User: How does this nanobody sit on its target, a HEAT repeat domain-containing protein from Oscillospiraceae?

Target: MTEEIIERLEEYLGSEEFEYEAENCMEELDESGEGINAVLPLLRFLERHPMADISMTSAVVRYMEQFYGRGYENILMDSVRRRPTVHTVRMLGRLRNAAIDEGQDGEEFEDVLIDVLSSEAEDEIKDTVRELI

Starting nanobody: QVQLVESGGGLVQPGRSLRLSCAASGYPISKFPMAWYRQAPGKQRELVASIYNPRNIYYADSVKGRFTISRDNGKNTVYLQMNSLKPEDTAVYYCNVVLGPYWGQGTQVTVSS

In silico complex, binder last:
């Protein structure tokens, strides 16, 4: 189920219909009961397409962010450490901002973002991080 | 621009109930995970409950079994039914899109004898 859904995301990536198909894919994934277990495969999908044109309001992003406070944070940080992408660094920036809004300093998320700047990530991804920090 | 307005708070005795409402404007909320947060004086804001759809609902351990989150997409509104209220539930309650920046003024809930 999850693998077939990822294959459909791959198939539509880059098309004008991607975000519409992503809505359908995430509805099916939600109905399947995979829950948070689908977050890692979805992050792996983003890691394979680190600069793909995917909206930050995409159903793919929204599906994963619903697990905020339930383990999403650590899975996302591990993903950014493993392979930064333009999307996942922005998602991590949203976690940092939420921590600050909740009265924390956001340091653990910011540290991961800063580490991207000294990594082998593409310049576009590093520029994205610079916009966030 | 999304605007979220919380209402339904008040002063109640322990053991009583309140129903909070979160009216959204500027964007249909049906496609987004929605959440209730709360912040007590001197404490960090905490996630209380979230809803993506009827099958994917989360509750913090401290409120599980007592609070129920729901939504009415036709009214573009999210609700928090709070039963068996305790003094430790005293806080300002906020709704938002999960990880969204659209904070309103919140609604004060005070549980005191």

Expert: Every structure and binding outcome here comes from computation, not experiment. Numbering is sequential along each chain, not an antibody scheme.

The site is mostly helical. CDR1 meets target Arg62 and Gln66, CDR2 reaches Asp30, Glu31, Gln66 and Arg70, and CDR3 lies against Glu65, Tyr68, Arg94 and Leu95. The nanobody's framework Arg45 adds a backbone hydrogen bond to target Glu102. Each nanobody variant is compared with the baseline, the best design so far.

User: What does Pro33→Ile + Tyr52→Phe + Leu99→Met do? Pro33 touches target Gln66, Tyr52 touches Asp30 and Gln66, and Leu99 spans the patch under CDR3.

Expert: It is predicted to be damaging. No reliable pose emerges, and the three effects cannot be separated.

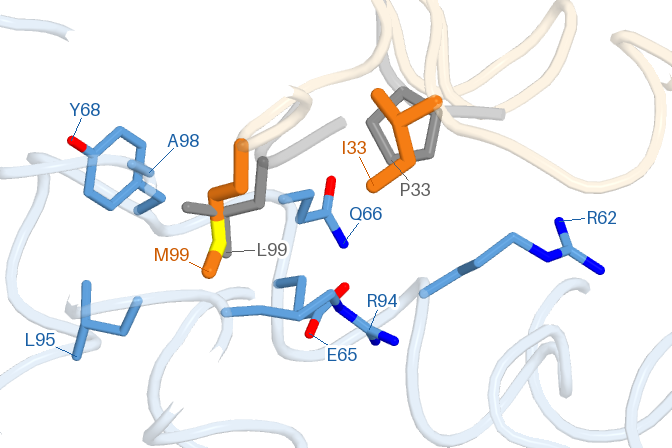
Leu99→Met and Pro33→Ile near target Glu65, Gln66 and Tyr68, with old side chains gray, new ones orange and target residues blue. Throughout, dashed lines are the polar contacts of just the one model drawn; a bond that most other predictions lack is treated as absent in the text.

User: And Asn53→Ser in CDR2, where asparagine hydrogen-bonds to target Asp30?

Expert: The modelled interaction gets much stronger, and this becomes the baseline. Serine keeps the bond, while Lys31 gains a salt bridge to target Glu23 and Tyr52 meets target Tyr63. The shorter side chain may let the loop settle closer.

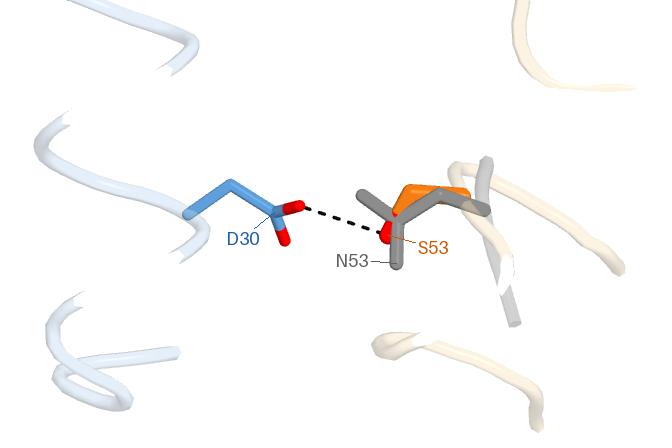
Asn53→Ser beside target Asp30.

User: Val98 in CDR3 rests on target Tyr68. What about Val98→Ile?

Expert: It is predicted to be tolerated, leaving the baseline unchanged. Isoleucine also reaches target Gln66, apparently to little effect.

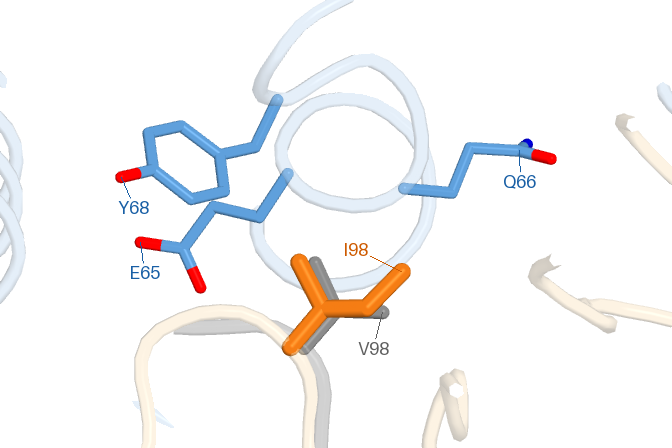
Val98→Ile with target Glu65, Gln66 and Tyr68.

User: Tyr58 in CDR2 lies against target Arg70. How does Tyr58→Asp fare?

Expert: The modelled interaction gets much weaker, with no dependable pose. Aspartate could pair with arginine in principle, but probably lacks the ring's reach and broad face.

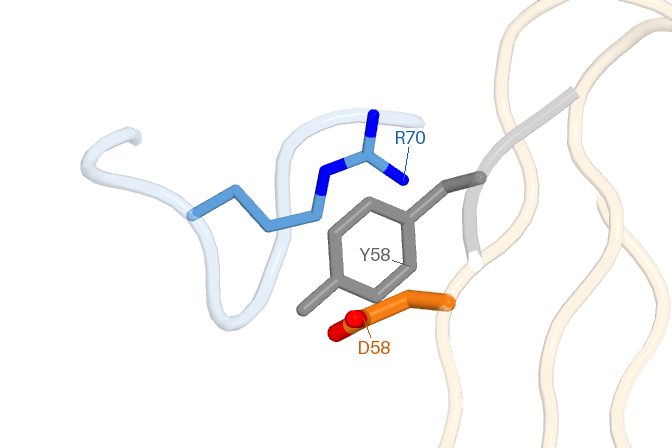
Tyr58→Asp beside target Arg70.

User: What about Leu99→Ile, where leucine touches target Glu65, Tyr68 and Leu95?

Expert: This substitution is predicted to be damaging. Isoleucine keeps those neighbours and adds target Arg94, and Val98 reaches target Gln66, but Lys31 loses its salt bridge. Branching nearer the backbone may shift how the nanobody sits.

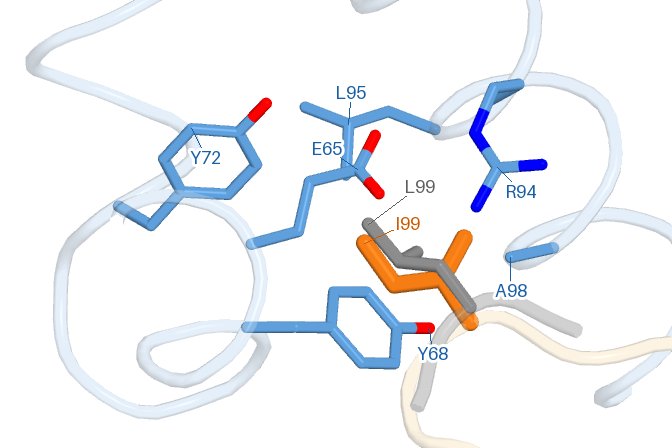
Leu99→Ile among target Glu65, Tyr68, Arg94 and Leu95.

User: Lys31 in CDR1 has that bridge to target Glu23 and a backbone hydrogen bond to target Arg62. What does Lys31→Gly do?

Expert: It is predicted to be advantageous and joins Ser53 in the baseline. The bridge disappears and the backbone bond stays. Exposed salt bridges often contribute little, and glycine may relax the loop.

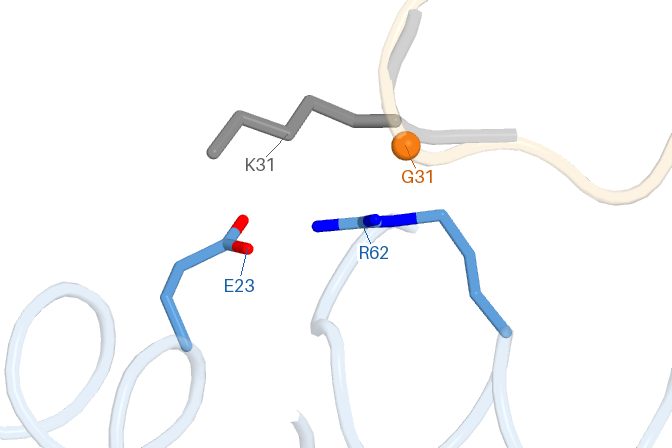
Lys31→Gly with target Glu23 and Arg62.

User: How about Phe32→Leu + Pro33→Glu + Tyr52→Phe? Phe32 touches target Thr57 and Arg62, Pro33 touches Gln66, and Tyr52 touches Asp30, Tyr63 and Gln66.

Expert: The modelled interaction gets far weaker, and the placement is uncertain. Reshaping two loops may disrupt their shared footing, though no single substitution can be blamed.

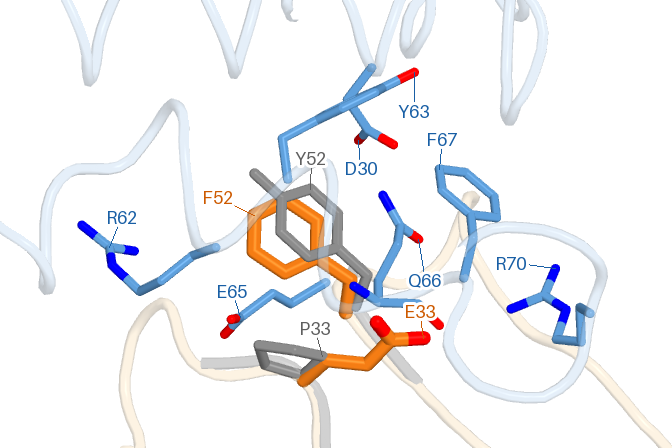
Tyr52→Phe and Pro33→Glu laid onto the earlier design's pose, near target Asp30, Arg62, Tyr63 and Gln66.

User: With Gly31 present, Val98 still rests on target Tyr68. What does Val98→Ile do here?

Expert: The modelled interaction stays about the same, so the baseline keeps valine. Isoleucine again adds target Gln66, and Arg45 forms a salt bridge with target Asp101. Extra contacts need not mean improvement.

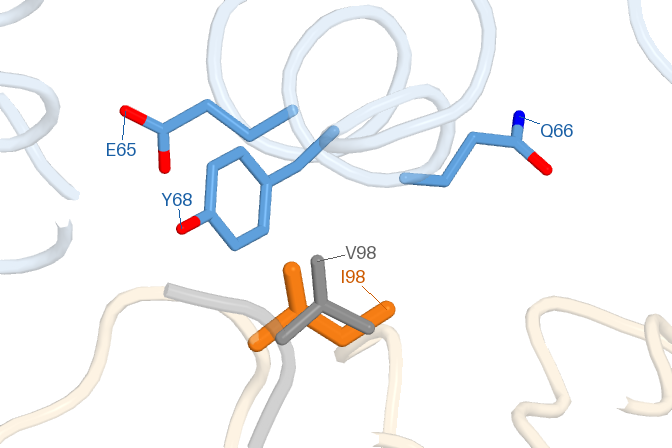
Val98→Ile beside target Glu65, Gln66 and Tyr68.

User: And Pro33→Val, where CDR1 leans on target Gln66?

Expert: It is predicted to be severely damaging. Valine still touches Gln66, but neighbouring Phe32 loses target Thr57 and Arg62. Proline's rigid backbone probably holds that aromatic ring in position.

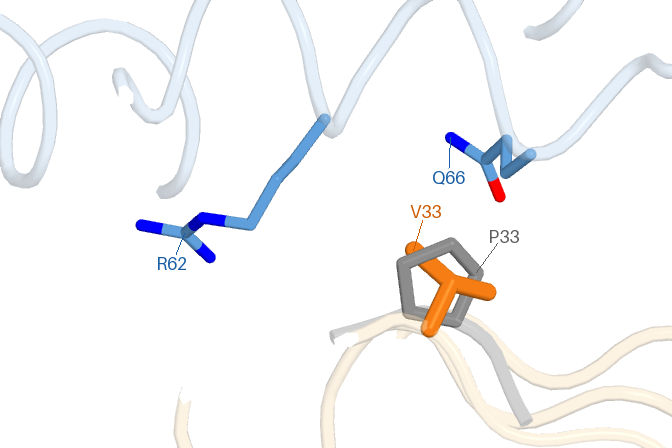
Pro33→Val with target Arg62 and Gln66.

User: What about Phe32→Asp, replacing the ring on target Thr57 and Arg62?

Expert: The modelled interaction gets weaker. Aspartate forms a salt bridge with Arg62 but loses Thr57, while framework Gln44 hydrogen-bonds to the backbone of target Gly103. Charge pairing seems a poor replacement for aromatic packing here.

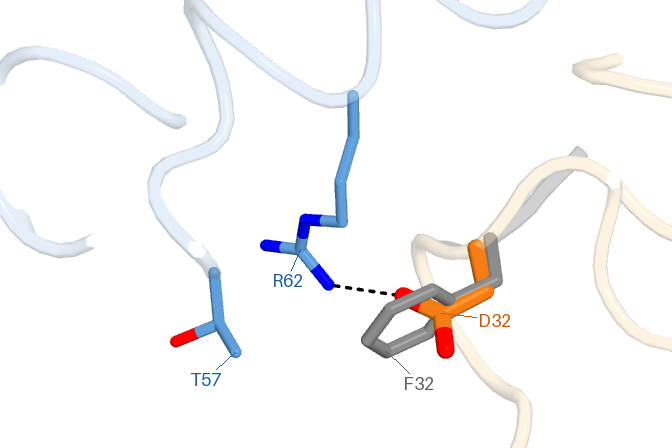
Phe32→Asp beside target Thr57 and Arg62.

User: Leu99 now sits against target Glu65, Tyr68, Arg94 and Leu95. How does Leu99→Trp fare?

Expert: It is predicted to be highly damaging. Tryptophan hydrogen-bonds to Glu65 and still touches Arg94, but loses Tyr68 and Leu95. Its double ring may be too bulky to settle against those hydrophobic partners.

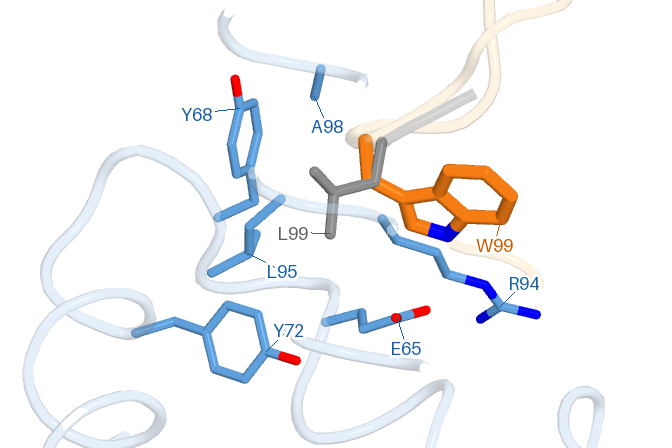
Leu99→Trp among target Glu65, Tyr68, Arg94 and Leu95.

User: What of Phe32→Trp + Leu99→Ala + Pro101→Tyr? Phe32 covers target Thr57 and Arg62, Leu99 occupies the patch just described, and CDR3's Pro101 only grazes target Asp101.

Expert: The modelled interaction gets much weaker, and no clear binding arrangement appears. Crowding and lost packing are both plausible causes.

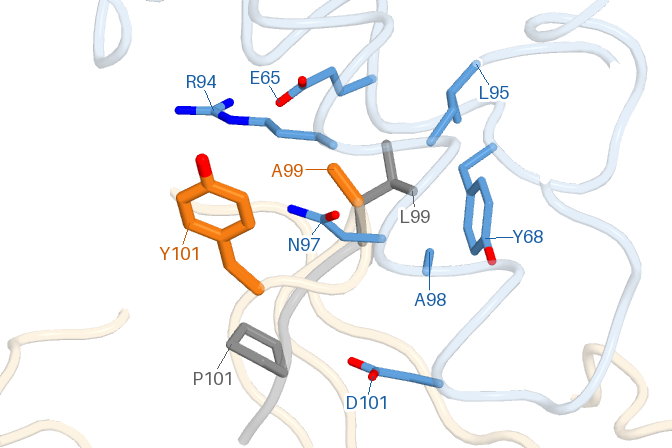
Leu99→Ala and Pro101→Tyr near target Tyr68, Arg94, Leu95 and Asp101.

User: And Leu99→Ala alone, starting from the same leucine contacts?

Expert: That is predicted to be damaging. Alanine retains only target Tyr68, probably being too small to fill the patch. Gln44 bonds to target Gly103 and nanobody Trp103 meets target Asp101, without making up the loss.

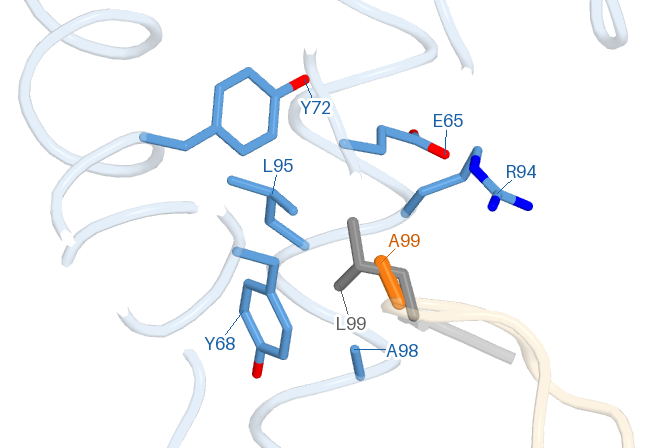
Leu99→Ala with target Glu65, Tyr68, Arg94 and Leu95.

User: What does Pro28→Thr + Val98→Ile + Leu99→Phe do? Pro28 in CDR1 has no consistent contact, Val98 touches target Tyr68, and Leu99 holds its usual patch.

Expert: The modelled interaction gets stronger, and all three enter the baseline. Thr28 has no steady partner either, Ile98 adds target Glu65, and Phe99 keeps leucine's neighbours while reaching target Tyr72 and Ala98. In the framework, Gln44 meets target Glu102 and Gly103, and Leu47 meets target Tyr68.

A single flat ring may fill the patch better than leucine without tryptophan's bulk. Val98→Ile alone changes little, which points toward Phe99, but no variant isolates it.

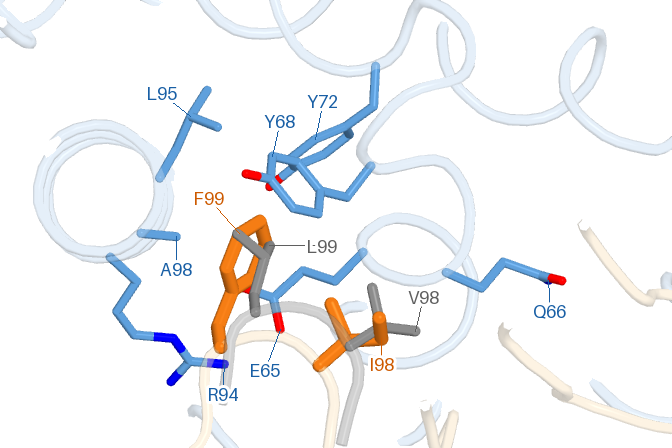
Leu99→Phe and Val98→Ile among target Glu65, Tyr68, Tyr72, Leu95 and Ala98.

User: How about Phe32→Leu + Arg55→Tyr + Phe99→Gly? Phe32 lies on target Thr57 and Arg62, CDR2's Arg55 salt-bridges target Asp30 and touches Glu31, and Phe99 covers that wider patch.

Expert: This variant is predicted to be very damaging and has no trustworthy pose. Losing both phenyl rings and a charge pair may loosen all three loops.

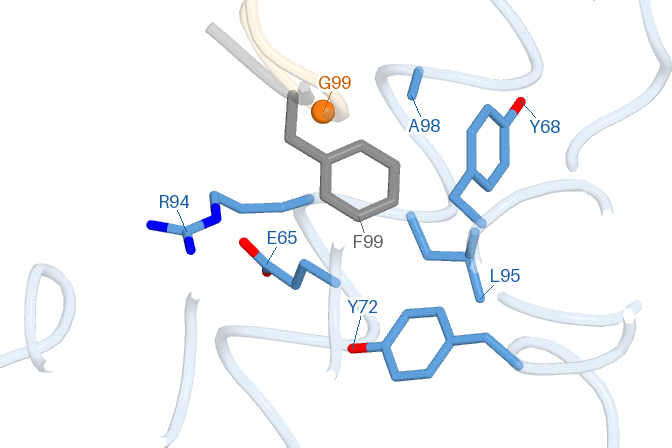
Phe99→Gly near target Tyr68, Tyr72, Arg94 and Leu95.

User: And Phe32→Trp + Tyr52→Gly + Phe99→Arg? The phenylalanines start with those same contacts, and Tyr52 rests on target Asp30, Tyr63 and Gln66.

Expert: The modelled interaction gets far weaker, and the nanobody cannot be placed with confidence. Glycine may leave a gap and arginine may suit a partly hydrophobic patch poorly, but the individual effects are unknown.

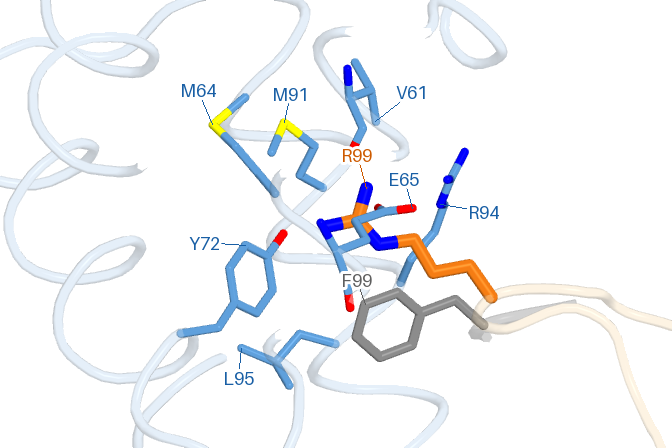
Phe99→Arg laid onto the earlier design's pose, near target Met64, Glu65, Tyr72 and Leu95.

User: What about Tyr52→Lys, replacing that ring on target Asp30, Tyr63 and Gln66?

Expert: It is predicted to be damaging. The nanobody adopts a different pose, with lysine touching target Tyr68 and Gly69 and forming a salt bridge with target Glu102. Tyrosine may therefore help set the orientation.

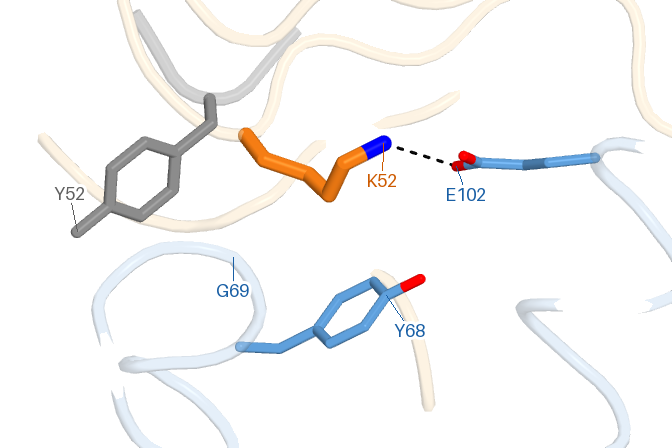
Tyr52→Lys with the old binder laid onto the new pose, near target Tyr68, Gly69 and Glu102.

User: Which design is best overall?

Expert: The one carrying Pro28→Thr + Lys31→Gly + Asn53→Ser + Val98→Ile + Leu99→Phe. Its modelled interaction is much stronger than the starting design's, and its interface is confidently predicted.

Final nanobody: QVQLVESGGGLVQPGRSLRLSCAASGYTISGFPMAWYRQAPGKQRELVASIYSPRNIYYADSVKGRFTISRDNGKNTVYLQMNSLKPEDTAVYYCNVIFGPYWGQGTQVTVSS

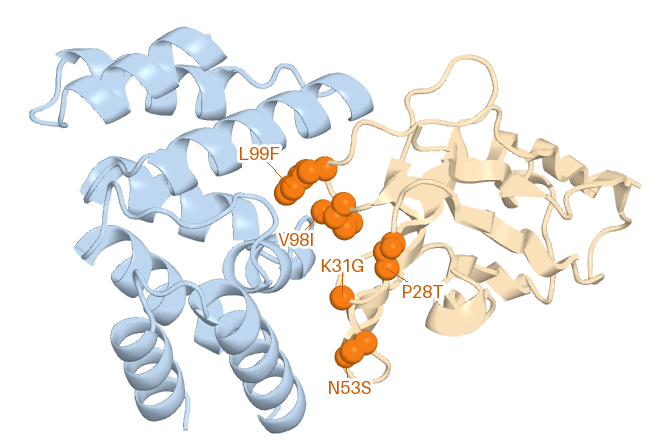
The final complex, with the target pale blue, the binder pale orange and side chains that differ from the start as orange spheres.

User: What does this target want from a binder?

Expert: The predictions favor well-fitted aromatic side chains: Phe32 on target Thr57 and Arg62, Tyr52 on target Asp30, Tyr63 and Gln66, Tyr58 on target Arg70, and probably Phe99 among target Tyr68, Tyr72 and Leu95. Around them, they favor a small hydrogen-bonding serine at 53 facing target Asp30, glycine at 31 and rigid proline at 33. Position 98 accepts valine or isoleucine. Nanobody Arg55 and Asn56 also engage Asp30, and Arg45 pairs with target Asp101, though their separate contributions are untested.

The predictions disfavor trading the rings at 32, 52 or 58 for the charged residues tried, even where a salt bridge forms, and placing a tiny, beta-branched or oversized side chain at 99.